Editing an antibody Fv against a Prauserella zinc-finger protein

The target is a transcription factor zinc-finger domain-containing protein from Prauserella.

Target sequence, possibly one domain of the protein: MSNMSDAVPCPRCHGQGVVLTAKIVRTQELIRICDECDAVWPPDADLDVRRFVDFGTYMERQGFPGLWDEIVEL

Starting Fv, with heavy chain (HC) and light chain (LC) each numbered sequentially: VH: EVQLVESGGGLVQPGGSLRLSCAASGFTISSYSTHWVRQAPGKGLEWVAVINTNSGYTAYADSVKGRFTISADTSKNTAYLQMNSLRAEDTAVYYCARIGGGFNMALAYWGQGTLVTVSS VL: DIQMTQSPSSLSASVGDRVTITCRASQDILFFVAWYQQKPGKAPKLLIYSADDLQSGVPSRFSGSGSGTDFTLTISSLQPEDFATYYCQQDHALRLTFGQGTKVEIK

This is the structural model for those sequences.
Amino acid sequence: MSNMSDAVPCPRCHGQGVVLTAKIVRTQELIRICDECDAVWPPDADLDVRRFVDFGTYMERQGFPGLWDEIVEL
Amino acid sequence: EVQLVESGGGLVQPGGSLRLSCAASGFTISSYSTHWVRQAPGKGLEWVAVINTNSGYTAYADSVKGRFTISADTSKNTAYLQMNSLRAEDTAVYYCARIGGGFNMALAYWGQGTLVTVSS
Amino acid sequence: DIQMTQSPSSLSASVGDRVTITCRASQDILFFVAWYQQKPGKAPKLLIYSADDLQSGVPSRFSGSGSGTDFTLTISSLQPEDFATYYCQQDHALRLTFGQGTKVEIK
């Protein structure tokens, strides 16, 4: 859904990347992630520049590697 | 339904050892981090340890590091807390708890607790 | 470790009162704060996660707010079943830390 009509310029990196929807393979949970700066937001959340988490940090909090092969872009 | 059941608490002398079990049902323990949290009589909550069986990550509170070991047996869907060199200040109700998952990293599911008393 | 400082340590209130409990983190934890309710002899119960997200089954009179280092739990109209001890907790890291608790007592 996000890659059809919902691609959004990333507010964290000033539009250098776009915010995609991805799924964490191990848990099937959804995230929103910038393809350039790796900022992560909850699904369905506003892309508030004050409420992002770095992808590496987000995955480490859950005990997973901070690697893009752990997620599937939707 | 998600359930966590602690067992293995009891009375033990200082310097003794005890192993607590956290039997999980309604989910697979490899899918979520499992935590131990304790509460001394009349006191607040104190985080003790965490395990994520996928990454192998473990961490411990400074107060128990070197004495306690968290582990899991995924074939039994059970987490464990091995407690060695027990001290009087380890007297507490011990809870196991599971995160909610996804962005909910808070402890959404708790067992009923098991009491450990360390006394001569 | 990240220190969580709750205030007040205790308070007395009447049914129907608006109750506010605060929690301060020793460093920026973004929005990764949870709030728990605990009654004597029972395990804690999650009320709020991610600073302002209501856990399923929790009454809407409970709400959370804040970001960064300062966070608030509000009970808009205190009910008899809300007399309990409340804890904040950070989940920014896997090494969790709790506030010292706030006991809400009947006036």

Every structure and every effect on binding described here is a computer prediction, not a measurement.

What happens with proline in place of LC Phe32 and lysine in place of LC Ser50, when the starting design has no reliable position on the target? The pair is inferior by the score, so the start remains the working design. The edited Fv cannot be placed reliably either, leaving no contacts to explain the result.

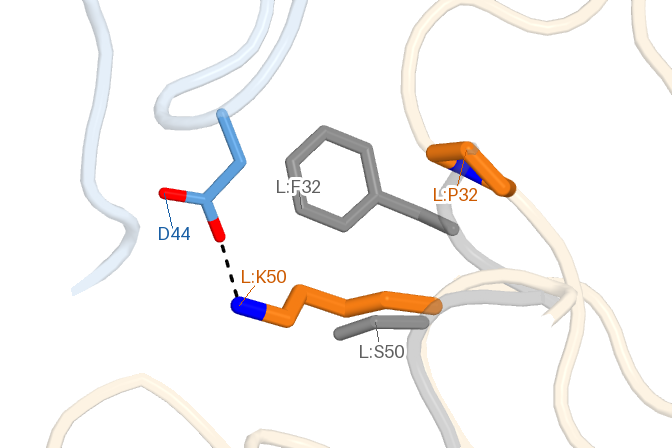
Proline in place of LC Phe32 and lysine in place of LC Ser50, with the old binder laid onto the new pose, old side chains in gray, new ones in orange and target Asp44 in blue. Dashes in these pictures mark polar contacts in a single prediction; the text goes by what most predictions agree on, which may be fewer bonds.

What about glutamine in place of HC Met105, a CDR-H3 residue with no dependable contacts so far? This is predicted to bind far better and becomes the working design. The Fv now takes a definite position, with HC Gln105 against target Arg61. A polar amide probably suits that charged neighbor better than a greasy methionine does.

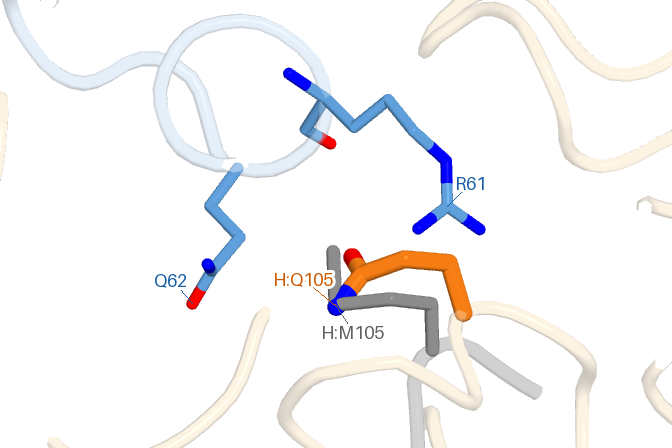
Glutamine in place of HC Met105, with target Arg61 and Gln62.

How does glutamate fare in place of HC Gln105, which rests on target Arg61? It is predicted to weaken binding greatly, and glutamine stays. Although an acid beside an arginine suggests a salt bridge, the Fv loses its defined position. The site may need the amide's hydrogen-bond donor, or may tolerate a buried charge poorly.

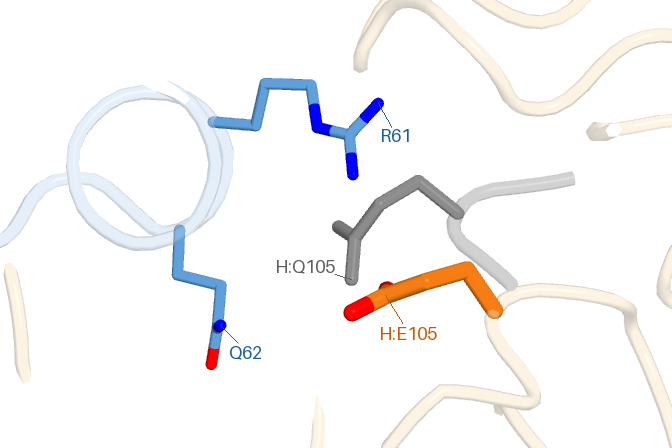
Glutamate in place of HC Gln105, with target Arg61 and Gln62.

LC Phe32 lies against target Val53 and Arg61, while LC Asp52 forms a salt bridge with target Arg51. What follows from asparagine in place of LC Phe32 and tryptophan in place of LC Asp52? The result is far inferior by the score and is dropped. No trustworthy arrangement remains. Losing either the nonpolar contact or the charge pair could be responsible, and this round cannot separate them.

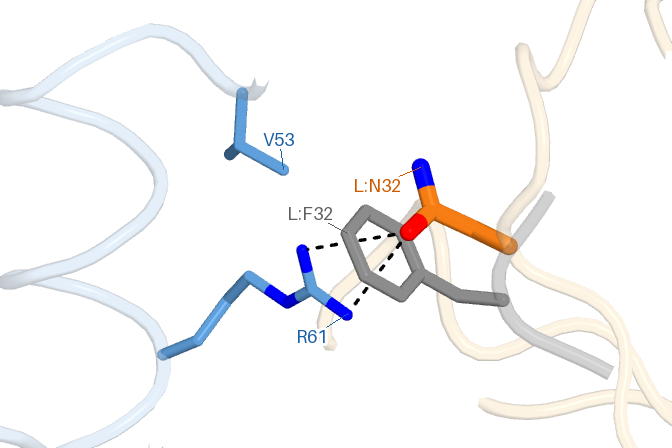
Asparagine in place of LC Phe32, with target Val53 and Arg61.

What does glutamate do in place of LC Phe31, whose ring in CDR-L1 meets target Arg51? It is expected to hurt badly and is not kept. The placement becomes uncertain, suggesting that a broad surface against this arginine matters more here than an opposite charge.

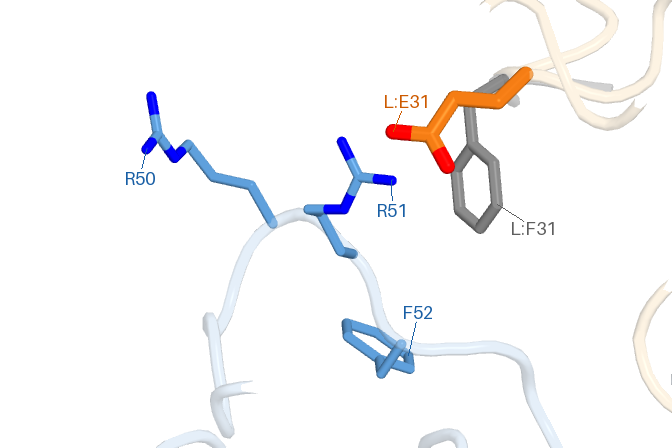
Glutamate in place of LC Phe31, with target Arg50, Arg51 and Phe52.

And tryptophan alone in place of LC Asp52, the CDR-L2 acid paired with target Arg51? This edit is predicted to strengthen binding and joins the working design. The indole lies against target Arg51, and HC Gln105 now also touches target Gln62. The salt bridge goes, as do backbone hydrogen bonds from HC Gly102 to target Glu29 and from LC Ser50 to target Arg51. Aromatic contact with the arginine plausibly outweighs these losses. The result also points to LC Asn32 as the problem in the earlier pair.

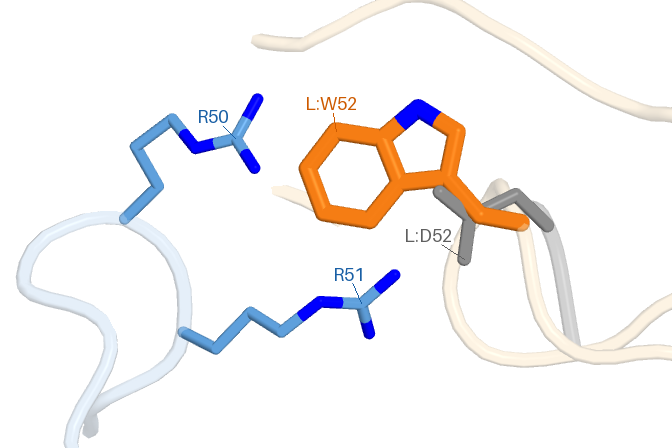
Tryptophan in place of LC Asp52, with target Arg50 and Arg51.

HC Gly102 only grazes target Glu29, Tyr58, Arg61 and Gln62, and LC Phe31 leans on target Arg50 and Arg51. How do serine in place of HC Gly102 and tryptophan in place of LC Phe31 compare? The variant is predicted to bind worse, and neither edit stays. The serine hydrogen-bonds to target Glu29 and Tyr58, and the tryptophan adds contact with target Phe52. However, HC Phe103 loses its backbone hydrogen bond to target Arg61, and HC Gln105 leaves target Gln62. The added bulk may shift CDR-H3, though neither edit can be singled out.

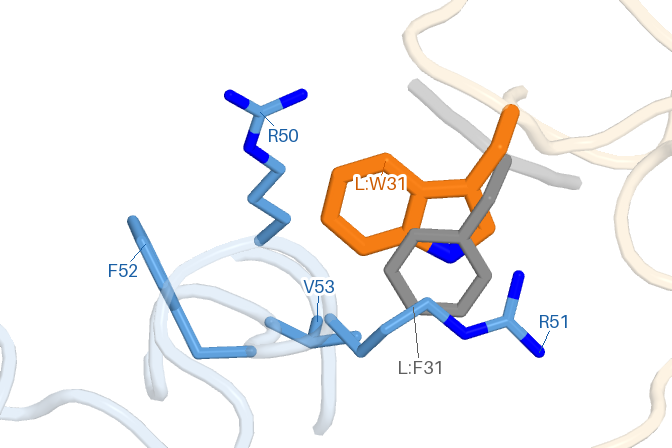
Tryptophan in place of LC Phe31, with target Arg50, Arg51, Phe52 and Val53.

What is the effect of arginine in place of HC Gln105, which touches target Arg61 and Gln62? Predicted binding is much weaker, so the edit is discarded. The arginine reaches both residues but brings its positive charge close to target Arg61, which loses its hydrogen bond with the HC Phe103 backbone. Repulsion is a likely cause. Since methionine and glutamate also fare poorly, the position seems to need a polar, uncharged side chain.

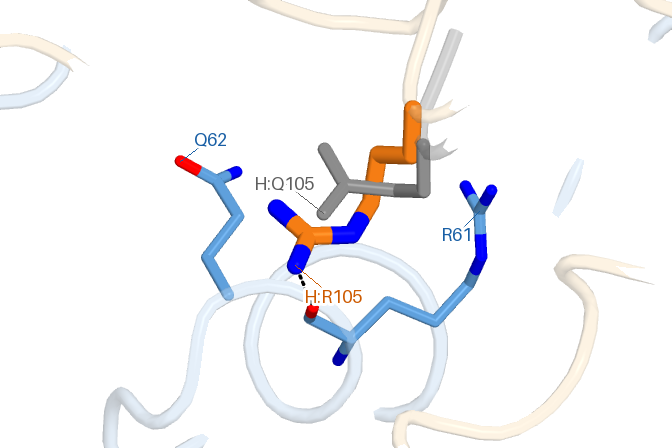
Arginine in place of HC Gln105, with target Arg61 and Gln62.

HC Tyr57 in CDR-H2 covers target Gly63 and Pro65, and LC Asp91 in CDR-L3 holds target Arg61 through a salt bridge and a backbone hydrogen bond. What comes of histidine in place of HC Tyr57 with tryptophan in place of LC Asp91? Together they are expected to hurt severely and are set aside. The Fv no longer settles clearly on the target. Removing the arginine's charge partner is a plausible cause, but the two edits are confounded here.

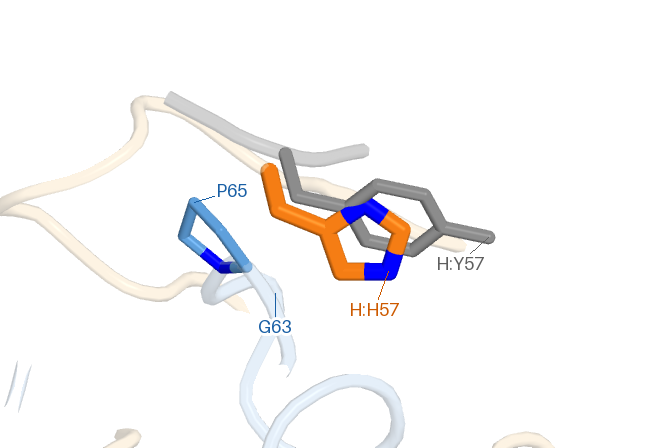
Histidine in place of HC Tyr57, with target Gly63 and Pro65.

HC Phe103 sits among target Val40, Trp41, Pro42, Val53 and Tyr58, its backbone bonded to target Arg61. How does histidine do in its place? It is inferior by the score, and phenylalanine remains. Histidine hydrogen-bonds to target Tyr58 and the backbone of target Trp41 but loses both valines. This largely nonpolar patch appears to reward hydrophobic coverage more than added hydrogen bonds.

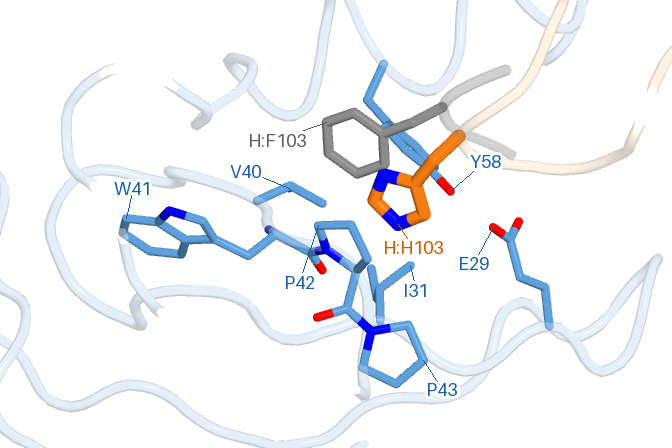
Histidine in place of HC Phe103, with target Glu29, Ile31, Val40, Trp41, Pro42, Pro43 and Tyr58.

What about histidine in place of LC Asp53, which forms a salt bridge with target Arg51? The edit is predicted to weaken binding and is left out. Histidine finds no lasting partner, and contacts from HC Ser55 to target Gly63 and from HC Gln105 to target Gln62 also disappear. With the neighboring LC Asp52 already replaced, this charge pair is probably worth preserving.

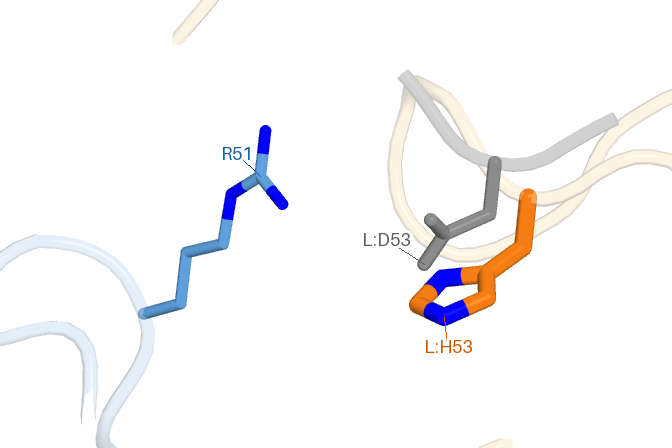
Histidine in place of LC Asp53, with target Arg51.

On its own, what does histidine do in place of HC Tyr57, the ring over target Gly63 and Pro65? This design is predicted to bind worse, so tyrosine stays. The smaller ring keeps target Gly63 but misses Pro65, and LC Leu94 comes away from target Arg61, suggesting a looser fit. The setback is milder than in the paired round, which implies that tryptophan in place of LC Asp91 adds harm of its own.

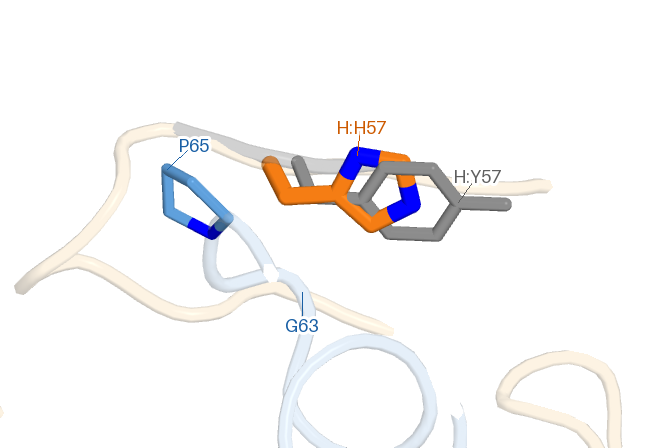
Histidine in place of HC Tyr57, shown with target Gly63 and Pro65.

HC Gln105 contacts target Arg61 and Gln62, and LC Phe32 contacts target Val53 and Arg61. What if arginine in place of HC Gln105 comes with histidine in place of LC Phe32? By the score the pair is far inferior, and the working design is unchanged. The complex is too uncertain for contacts to be read. The arginine alone already carries a large predicted penalty, so the histidine's share is unknown.

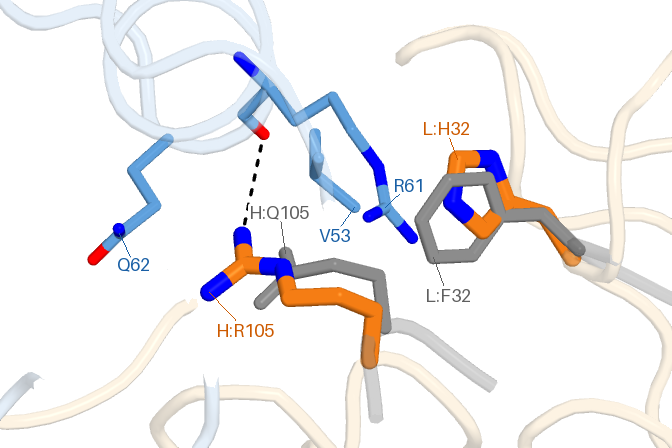
Arginine in place of HC Gln105 and histidine in place of LC Phe32, with target Val53, Arg61 and Gln62.

How about leucine in place of LC Phe32, beside target Val53 and Arg61, together with isoleucine in place of LC Leu94, beside target Arg61 and Gly63? The combination is superior by the score, and both edits are carried forward. LC Leu32 keeps the same partners, while LC Ile94 trades target Gly63 for Gln62. LC Leu30 and LC Phe31 now reach target Val53 as HC Phe103 leaves it, and LC His92 meets target Thr57. The light chain may be seating more closely, though this round credits neither edit alone.

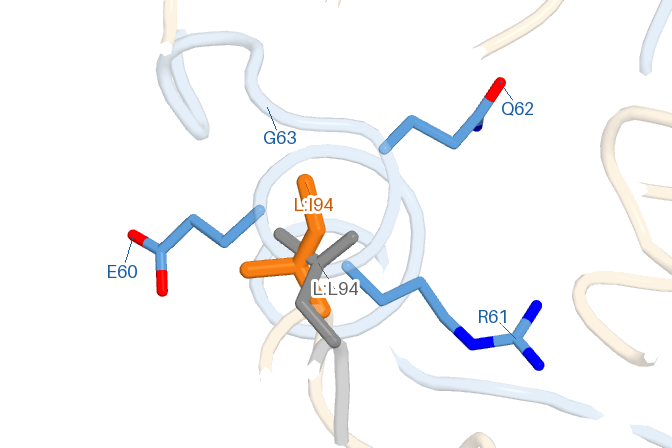
Isoleucine in place of LC Leu94, with target Glu60, Arg61, Gln62 and Gly63.

What happens with phenylalanine in place of LC His92, which rests against target Thr57? It is expected to hurt, and histidine is retained. The new ring touches the same threonine, so the contacts do not explain the difference.

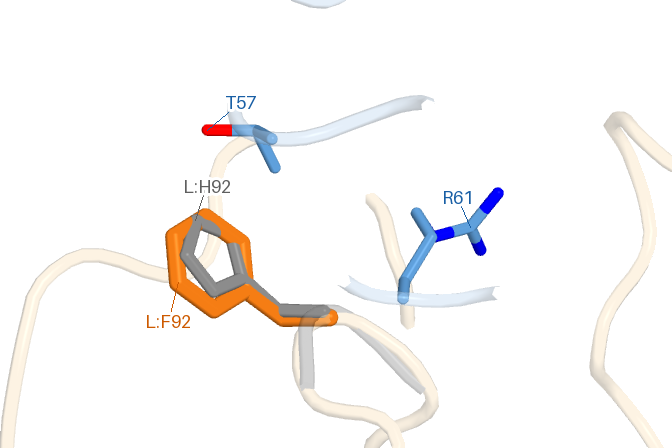
Phenylalanine in place of LC His92, with target Thr57 and Arg61.

What if leucine returns in place of LC Ile94, which touches target Arg61 and Gln62? The reversal is predicted to weaken binding, so isoleucine stays. Leucine meets the same two residues, and the difference may lie in how each branched shape fits. This round does isolate a predicted benefit from LC Ile94 when LC Leu32 is present.

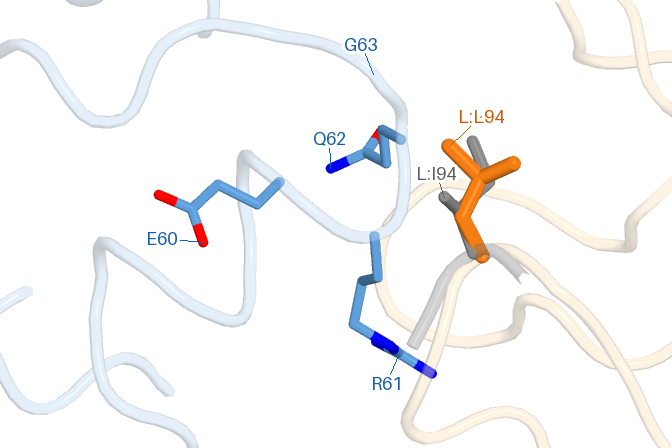
Leucine in place of LC Ile94, with target Glu60, Arg61, Gln62 and Gly63.

HC Ser55 hydrogen-bonds to the backbone of target Gly63 and lies against target Phe64. How does glycine fare in its place? The variant is inferior by the score and is not adopted. Glycine only brushes target Arg26 and Phe64. Losing the hydroxyl's bond, perhaps with added loop flexibility, is the likely cost.

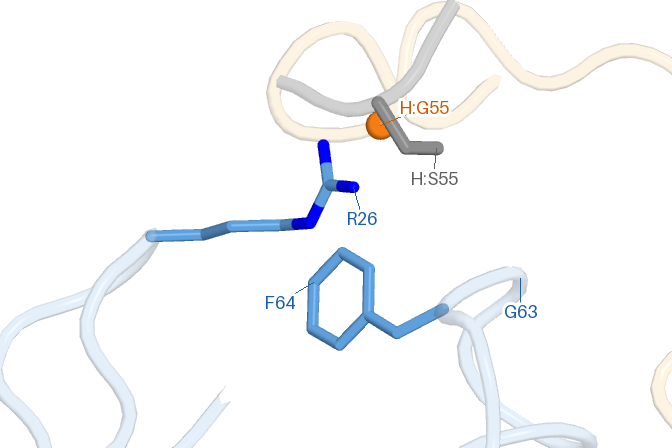
Glycine in place of HC Ser55, with target Arg26, Gly63 and Phe64.

What does threonine do in place of HC Ile99, a CDR-H3 residue with no consistent target contact? It is predicted to strengthen binding and enters the working design. Threonine has no steady target partner either, but HC Ser33 gains a hydrogen bond to the backbone of target Gln62, and HC Phe103 regains target Val53. The effect is presumably indirect, through the way the heavy-chain loops sit.

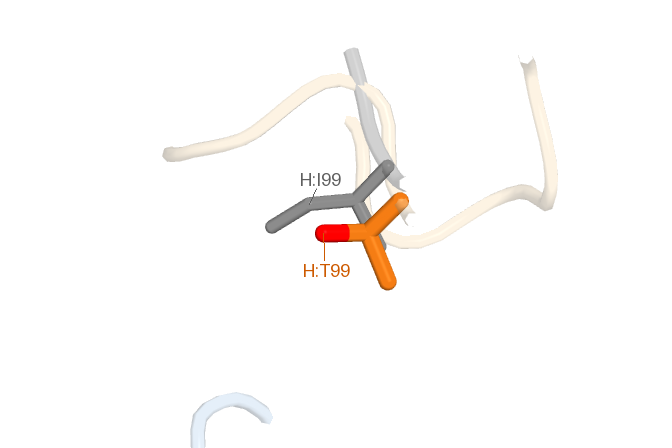
Threonine in place of HC Ile99, with no target residue near enough to be drawn.

This working design is the best overall and is predicted to bind far better than the start, with a confidently modelled interface. It carries HC Thr99, HC Gln105, LC Leu32, LC Trp52 and LC Ile94.

Its sequence: VH: EVQLVESGGGLVQPGGSLRLSCAASGFTISSYSTHWVRQAPGKGLEWVAVINTNSGYTAYADSVKGRFTISADTSKNTAYLQMNSLRAEDTAVYYCARTGGGFNQALAYWGQGTLVTVSS VL: DIQMTQSPSSLSASVGDRVTITCRASQDILFLVAWYQQKPGKAPKLLIYSAWDLQSGVPSRFSGSGSGTDFTLTISSLQPEDFATYYCQQDHAIRLTFGQGTKVEIK

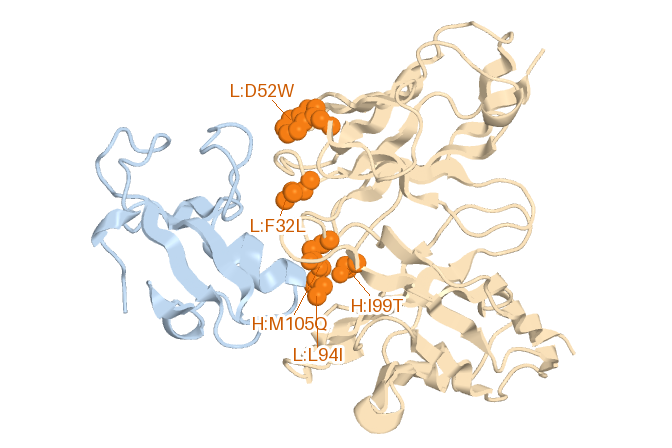
The whole final complex, with the target in pale blue, the binder in pale orange and side chains that differ from the start as orange spheres.

So what does this target want from a binder? The predictions favor surrounding two of its arginines, each with one acid and close-fitting neutral neighbors. Target Arg61, on a helix, takes a salt bridge from LC Asp91, backbone hydrogen bonds from HC Gly102 and HC Phe103, nonpolar contact from LC Leu32 and LC Ile94, and an uncharged amide at HC Gln105. Target Arg51, in a loop, takes the acid of LC Asp53 and the aromatic rings of LC Phe31 and LC Trp52.

They also favor a hydrophobic ring at HC Phe103 for the patch around target Trp41 and Tyr58, and small polar side chains at HC Ser33, HC Asn52, HC Asn54 and HC Ser55 to bond with the target backbone at Arg26, Gln62 and Gly63. HC Tyr57 is preferred over histidine, LC His92 over phenylalanine and, away from direct contact, HC Thr99 over isoleucine.

The predictions argue against either charge at HC position 105, against trading the nonpolar contacts at LC positions 31 and 32 or HC position 103 for polar ones, and against removing LC Asp53, LC Asp91 or the hydroxyl of HC Ser55.